# Reading mutations in a minibinder against a YhcH/YjgK/YiaL family protein

The target is a bacterial YhcH/YjgK/YiaL family protein.

Target sequence: MIYGALGDIEEYRGMLKGLDVLIDWLEENDPAELEVGSHPILGDKVYANVMAPTTRSEAEAHYETHQRYHDLQIDVEGREAFKVATGSLTPVQEFDEKDDYDLVDSDASIAGDLADDKFALFVAGEPHMPTLEFSGDGAQPVKKICFKLLADAYWEE

Starting binder, the first template: GLSIKEKGIELLNLIEEAVEEDDYYRQREEEIKKEIKEIKEKIKNGELSEEEAKKAVLRLAKRLDVDNPLPVIREVLKYAKQ

A model of the two together, with the target as the first chain:
């Protein structure tokens, strides 16, 4: 995971091909102006999924992982908490190649949030549980963006 | 009350309404509705056991809950746990 203020994202230039594309895009575009839906940035290699979900408790969620894409997630309205699994992983279902995900449970984690204009980049393979209730808020609507960044290993396919 | 077969159809109808109403699904709406229709037909034709029908509904609801949690989808997941 890379986790910090969105305003400092330029500091991570050079780490991932998809991240460099997103950093360039952010220089010319305001992500808060995107409508709900999927938006290409560079074909299918870099794109934005904009959604307006409702946060939920950890008891209602599983960790998700992806194999082909990294997730860079931000909130544009509202706030959410997240967890990243650090313990043993128990499969919940088989990997879904079509949608590039599986679901796992874990017995240990670290926690964070996307409040105060933060971003979290969950690398491919990293089990993460976003869209959790922020402490004290209960279930709340949020408008959020998951930027999908094709991992460098698949960049030349 | 509803039979288990009728309950599976009712849950799929709730999922379909959520997909029709939320703008996130607009680009994939027909694909998802086709999948819903296929599961409904298998249930109606007796091609799925009660356990297989429950698993099919649960798998679809979990997939839609990934990245875009909605209250109605979470209600479907609660029923499927019973």
């Amino acid at each position: 995971m890379i986790y910090g203020a969105l305003g400092d994202i330029e500091e991570y230039r050079g780490m991932l091909k998809g991240l460099d594309v997103l950093i360039d895009w952010l220089e010319e575009n305001d992500p808060a102006e995107l409508e709900v839906g999927s938006h290409p940035i560079l074909g299918d290699k870099v794109y934005a999924n904009v959604m307006a979900p409702t946060t939920r408790s950890e008891a209602e969620a599983h960790y998700e992982t992806h194999q082909r894409y990294h997730d860079l997630q931000i909130d544009v309205e509202g706030r959410e908490a997240f967890k990243v699994a650090t313990g043993s992983l128990t499969p919940v279902q088989e990997f879904d190649e079509k949608d590039d995900y599986d679901l796992v449970d874990s017995d240990a984690s670290i926690a964070g949030d996307l409040a105060d204009d933060k971003f979290a980049l969950f690398v491919a393979g990293e089990p993460h549980m976003p869209t959790l209730e922020f402490s004290g808020d209960g279930a709340q609507p949020v408008k959020k963006i998951c930027f999908k960044l094709l991992a460098d290993a698949y960049w030349e396919e | 009350g509803l039979s288990i077969k009728e309950k599976g159809i009712e849950l799929l109808n709730l999922i379909e309404e959520a997909v029709e109403e939320d703008d996130y699904y607009r680009q994939r709406e027909e694909e998802i509705k086709k999948e819903i229709k296929e599961i409904k037909e298998k249930i109606k034709n007796g091609e799925l056991s009660e356990e297989e029908a429950k698993k099919a509904v649960l798998r679809l609801a979990k997939r839609l809950d990934v990245d875009n949690p909605l209250p109605v989808i979470r209600e479907v997941l609660k029923y499927a746990k019973q």

All structures here, and every verdict on whether a mutation strengthens, weakens or preserves binding, are computed rather than measured.

## 1. D67Y/P69T

Q: In a binder loop, Asp67 rests on target Met51 near the acidic Glu64 and Asp71. Binder Pro69 lies against target Pro53, Arg56 and Thr131, with a backbone hydrogen bond to Thr54. What does D67Y/P69T do?

A: Predicted affinity decreases sharply, and no reliable binding pose emerges. Removing the acid should ease repulsion, but tyrosine's bulk or the loss of proline's rigidity may outweigh that.

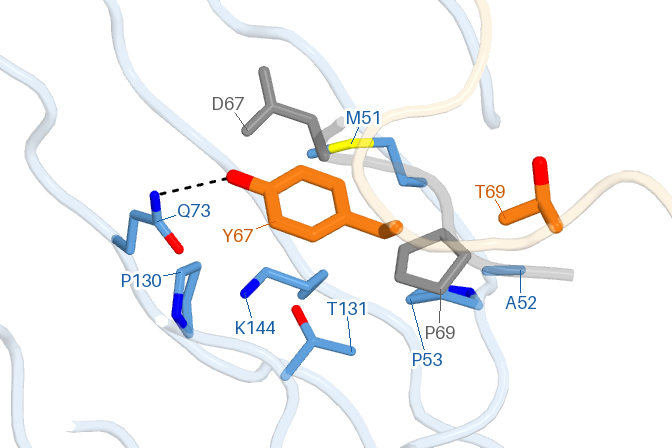
D67Y/P69T near target Met51, Pro53 and Thr131, with old side chains gray, new ones orange and target residues blue. Dashes in these pictures mark polar contacts in a single prediction; the text goes by what most predictions agree on, which may be fewer bonds.

## 2. Y24R/R63K

Q: Tyr24, on the binder's second helix, touches target Met51. Arg63, on its third, forms a salt bridge with target Asp99 and leans on Tyr101. How does Y24R/R63K fare?

A: The mutant shows a large decrease in predicted affinity and cannot be placed with confidence. Arginine may suit the greasy methionine poorly, while lysine keeps the charge at 63 but lacks arginine's flat head. Either could be responsible.

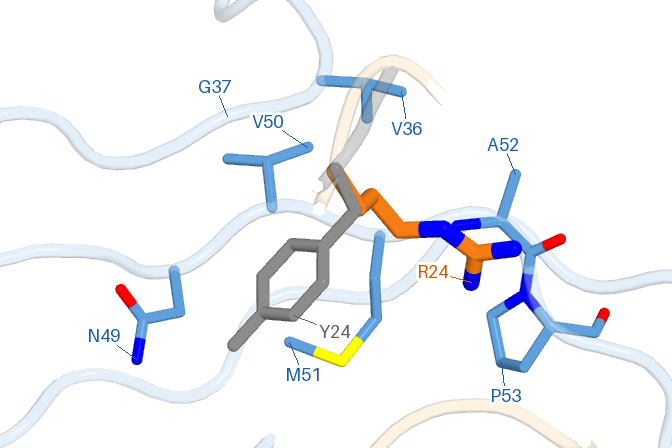
Y24R laid onto the template's pose, near target Val36, Asn49 and Met51.

## 3. Y24Q

Q: What if Y24Q alone replaces the binder ring that sits against target Met51?

A: Predicted affinity decreases steeply, leaving the pose uncertain. This single mutation shows that Tyr24 matters, probably because it offers a broad packing surface that a flexible, polar glutamine cannot.

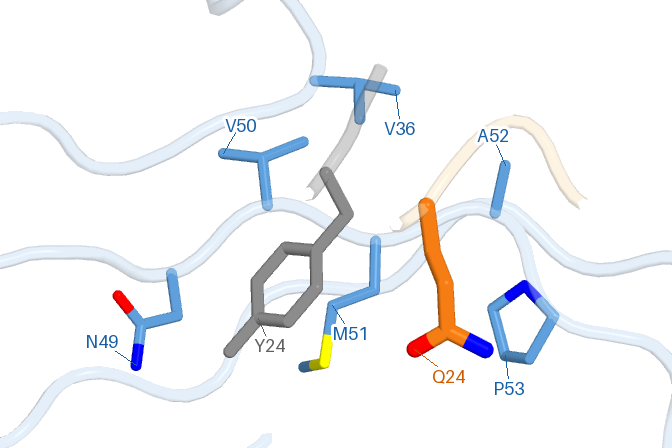
Y24Q beside target Val36, Asn49 and Met51.

## 4. D65W/P69M

Q: Binder Asp65, on the third helix, only grazes target Arg56 and Glu60, while binder Pro69 nestles among target Pro53, Arg56 and Thr131. What follows from D65W/P69M?

A: A large decrease in predicted affinity follows, with no dependable pose. The two bigger side chains may crowd the area around target Arg56, or the loop may loosen without its proline.

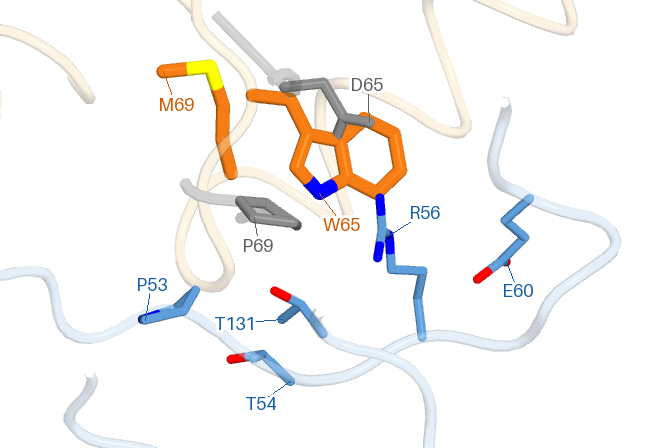
D65W/P69M superimposed on the template's pose, with target Pro53, Arg56, Glu60 and Thr131.

## 5. N68M/R74K

Q: The binder's loop residue Asn68 contacts target Met51. Arg74, on its fourth helix, pairs with target Glu60, touches Arg56 and hydrogen-bonds to the Thr54 backbone. What is the effect of N68M/R74K?

A: Predicted affinity decreases greatly, and the binder's placement becomes unclear. Asparagine may help shape the loop, and lysine may not reproduce arginine's contacts, but the effects cannot be separated.

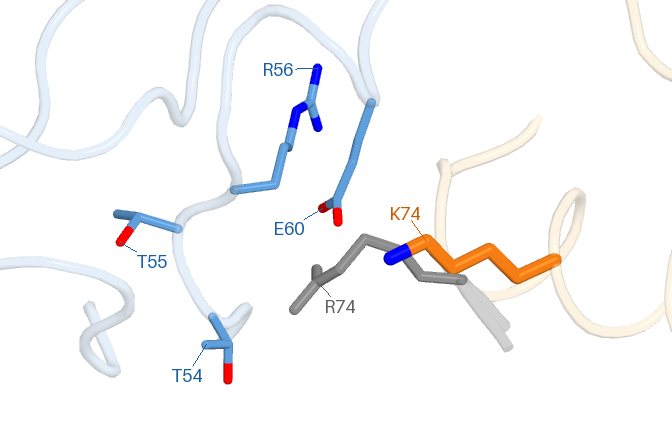
R74K with target Thr54, Arg56 and Glu60.

## 6. R28K/N68F

Q: Arg28, on the binder's second helix, forms a salt bridge with target Asp99 close to the like-charged Lys98. Binder Asn68 meets target Met51. How does R28K/N68F compare?

A: It brings a steep decrease in predicted affinity and no trustworthy pose. Phenylalanine often packs well with methionine, but may be too large here. The shorter lysine could also weaken the salt bridge.

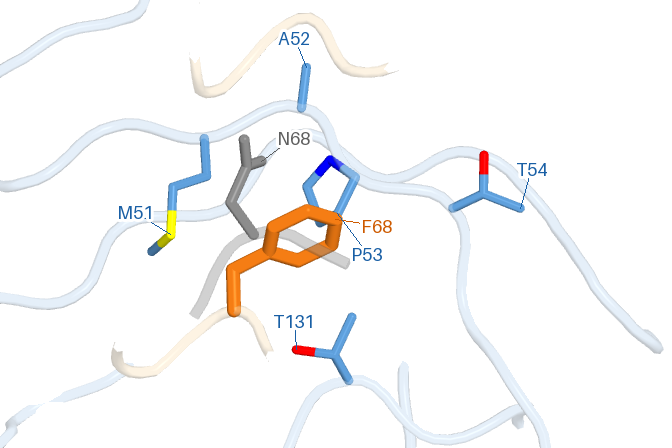
N68F near target Met51, Pro53 and Thr131.

## 7. K62F

Q: Lys62, on the binder's third helix, lies against target Leu103. What happens with K62F?

A: Predicted affinity increases greatly, and this mutant becomes the template. Phe62 keeps target Leu103 and adds target His62, so a ring probably covers this patch better than a charged, flexible chain.

Elsewhere, binder Arg63 and Leu77 gain packing against target Asp99 and Glu60, respectively. Binder Asp67 eases away from target Met51, and hydrogen bonds to the target backbone at Ser38 and Thr54 disappear.

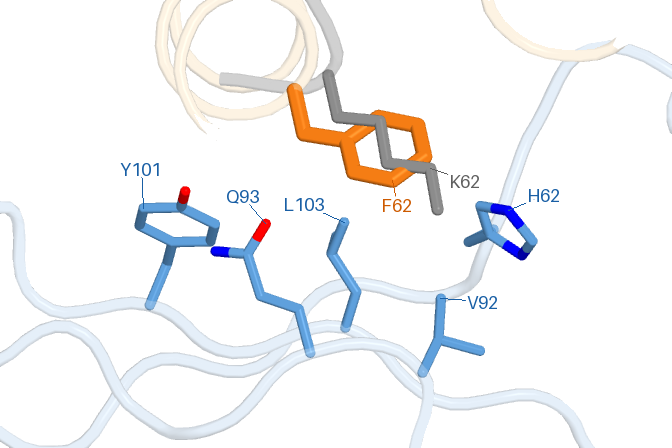
K62F among target His62, Val92, Gln93 and Leu103.

## 8. E10K/Y24F

Q: Glu10, on the binder's first helix, makes no lasting target contact, and binder Tyr24 now sits on target Gly37 and Asn49. Where does E10K/Y24F lead?

A: Predicted affinity decreases sharply. Phe24 keeps both neighbors and adds target Met51, so its contacts do not explain the result. The missing hydroxyl, the charge reversal or binder Leu77's lost contact with target Glu60 could contribute.

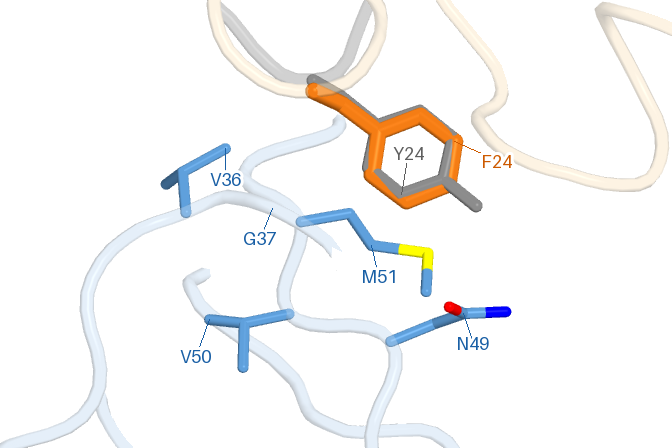
Y24F against target Gly37, Asn49 and Met51.

## 9. N68L

Q: Binder Asn68 still touches target Met51. What does N68L, a nonpolar replacement of similar size, do?

A: It causes a large decrease in predicted affinity, and no convincing pose remains. Asparagine's polar amide, or its tolerance of unusual backbone angles, may support the loop. That would also fit the mutants carrying methionine or phenylalanine here.

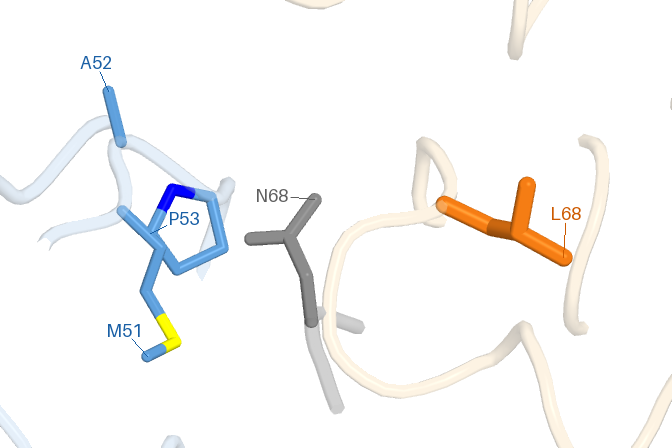
N68L overlaid on the template's pose, beside target Met51, Ala52 and Pro53.

## 10. Y24F/P69V

Q: Binder Tyr24 contacts target Gly37 and Asn49, and binder Pro69 contacts target Pro53, Arg56 and Thr131. How does Y24F/P69V turn out?

A: Predicted affinity decreases heavily, with the pose left in doubt. Valine is small and nonpolar but cannot restrain a backbone as proline does. The tyrosine hydroxyl goes at the same time, however, so the cause stays open.

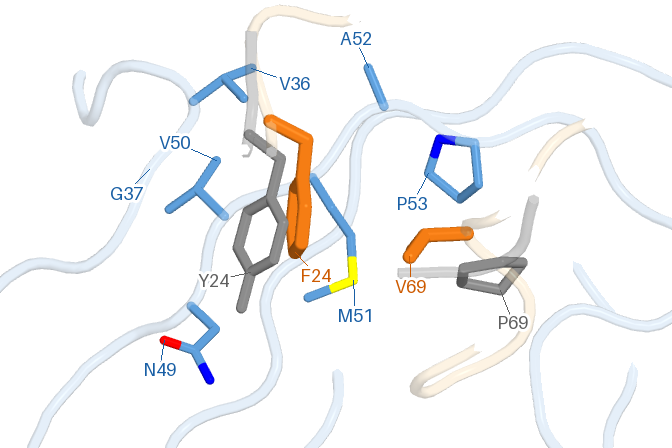
Y24F/P69V placed on the template's pose, with target Gly37, Asn49, Met51 and Pro53.

## 11. I73L/L77E

Q: On the binder's fourth helix, Ile73 brushes target Glu60 and Leu77 rests against it. What comes of I73L/L77E?

A: Predicted affinity increases, and both mutations join the template. Leu73 remains peripheral, while Glu77 touches and hydrogen-bonds to target His62. Binder Phe62 also reaches target Val92 and Gln93, although binder Arg74 loses its salt bridge with target Glu60. The new histidine partnership plausibly explains the gain, but neither mutation is tested alone.

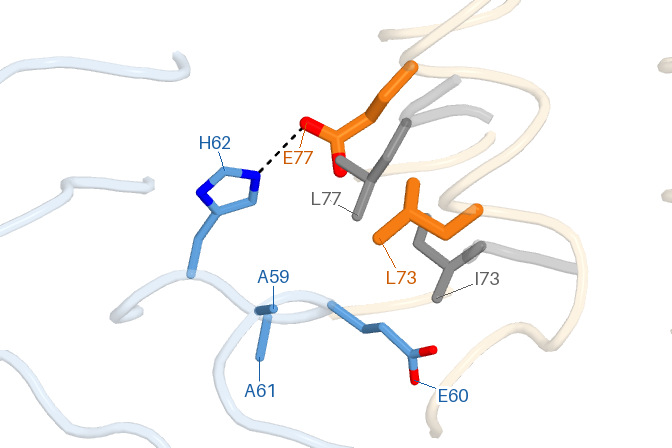
I73L/L77E near target Glu60 and His62.

## 12. Y24F/V66S

Q: In this template, binder Tyr24 lies on target Asn49 and Met51, and the binder's loop residue Val66 on target Tyr101. What does Y24F/V66S change?

A: The result is a large decrease in predicted affinity. Phe24 contacts target Gly37 and Asn49, and Ser66 still meets target Tyr101, probably offering its ring less nonpolar surface. Binder Asp65 gains a salt bridge to target Arg56, but binder Pro69 loses that arginine, and binder Arg59 loses its bridge to target Glu94. Y24F recurs in poorly ranked pairs, casting suspicion on the lost hydroxyl.

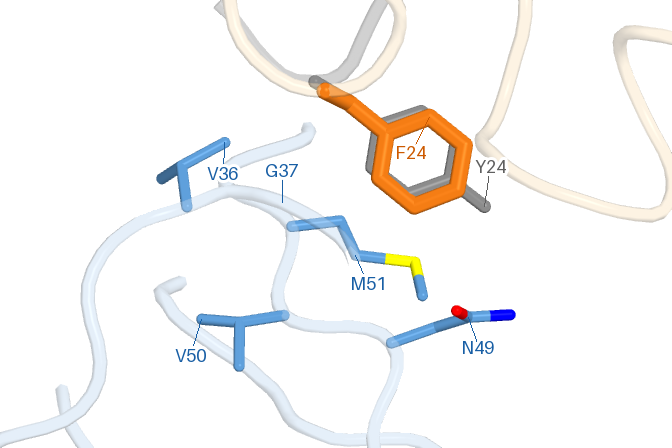
Y24F with target Val36, Gly37, Asn49 and Met51.

## 13. D23P

Q: Asp23, on the binder's second helix, touches target Val36. What is the verdict on D23P?

A: Predicted affinity is essentially unchanged, and the template keeps Asp23. Pro23 retains the contact, and binder Gln27 gains a hydrogen bond to the backbone of target Ser38. The acid at 23 appears dispensable.

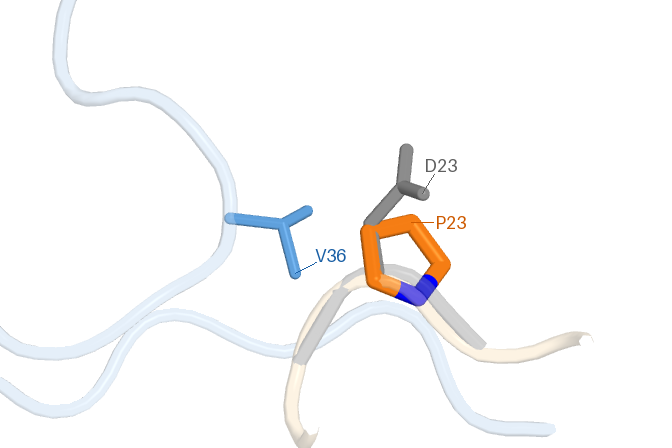
D23P next to target Val36.

## 14. D65E

Q: Binder Asp65 makes only glancing contact with target Arg56. What happens when D65E lengthens it by one carbon?

A: Predicted affinity decreases sharply. Glu65 finds no stable partner on the target, and the bridge from binder Arg59 to target Glu94 is lost, though binder Leu73 now meets target Glu60. Since the charge is the same, aspartate's shorter geometry probably matters.

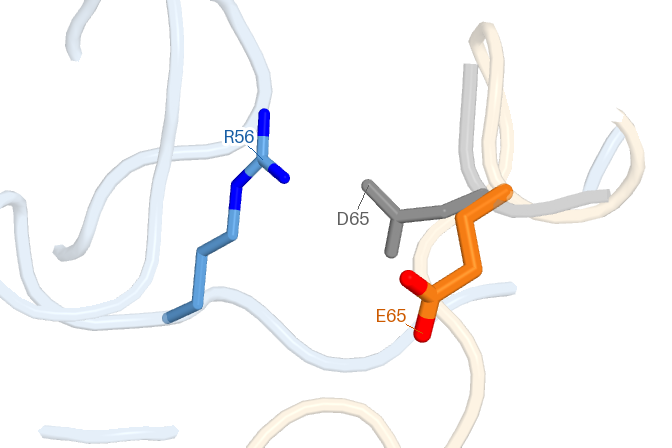
D65E near target Arg56.

## 15. Y24M

Q: Binder Tyr24 covers target Asn49 and Met51. How does the flexible, nonpolar side chain of Y24M perform?

A: There is a steep decrease in predicted affinity. Met24 touches target Gly37 and Asn49 but leaves Met51, and a new salt bridge from binder Asp65 to target Arg56 does not compensate. Taken together, the mutants at 24 suggest that both ring and hydroxyl count.

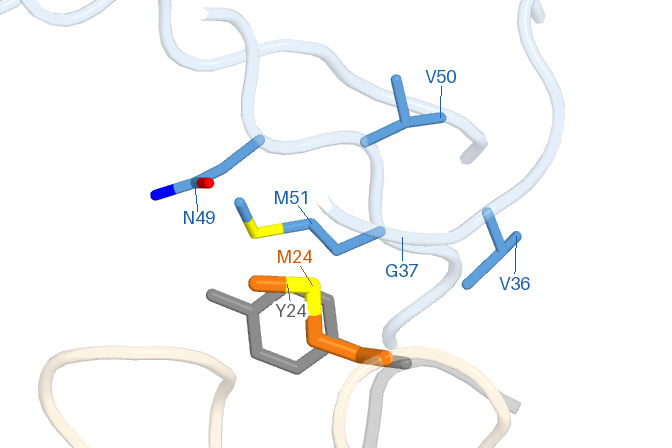
Y24M beside target Gly37, Asn49 and Met51.

## 16. D67G/R74P

Q: Binder Asp67 now only skims target Met51, and binder Arg74 hardly reaches target Ala59 and Glu60. What does D67G/R74P bring?

A: Predicted affinity increases, and both mutations are kept. Gly67 lightly touches target Met51 and Glu64, Pro74 settles against target Glu60, and binder Asp65 forms a salt bridge with target Arg56. Glycine may relieve repulsion from the target's acids, and proline may steady the start of the fourth helix. Their separate contributions are unknown.

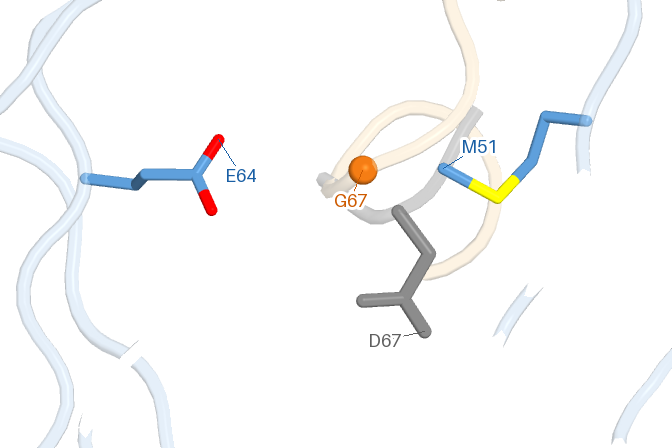
D67G with target Met51 and Glu64.

## What this target wants from a binder

The best design carries K62F/D67G/I73L/R74P/L77E, with a confidently modelled interface and a large increase in predicted affinity over the start.

Final sequence: GLSIKEKGIELLNLIEEAVEEDDYYRQREEEIKKEIKEIKEKIKNGELSEEEAKKAVLRLAFRLDVGNPLPVLPEVEKYAKQ

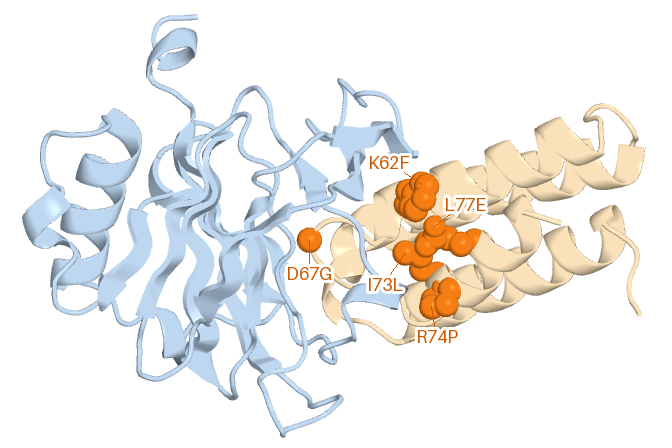
The whole final complex, with the target pale blue, the binder pale orange and side chains that differ from the start as orange spheres.

The predictions favor two aromatic anchors on the binder, each supported by single mutations: Tyr24 against target Asn49 and Met51, and Phe62 against target His62, Val92, Gln93 and Leu103. They also favor short polar side chains at two binder positions, Asp65 facing target Arg56 and Asn68 on target Met51.

Paired mutations give less direct support for keeping binder Arg63 by target Asp99 and Tyr101, a nonpolar Val66 on that same tyrosine, and Pro69 against target Pro53, Arg56 and Thr131. With the same caution, they favor a hydrogen-bonding glutamate at binder position 77 for target His62, a tiny uncharged residue at 67 and proline at 74. Binder position 23 accepts aspartate or proline.

In the binder, the predictions argue against replacing Tyr24, lengthening Asp65, making position 68 hydrophobic, or adding bulk around the loop while removing Pro69. Even a mutation that preserves charge or size can carry a large predicted cost.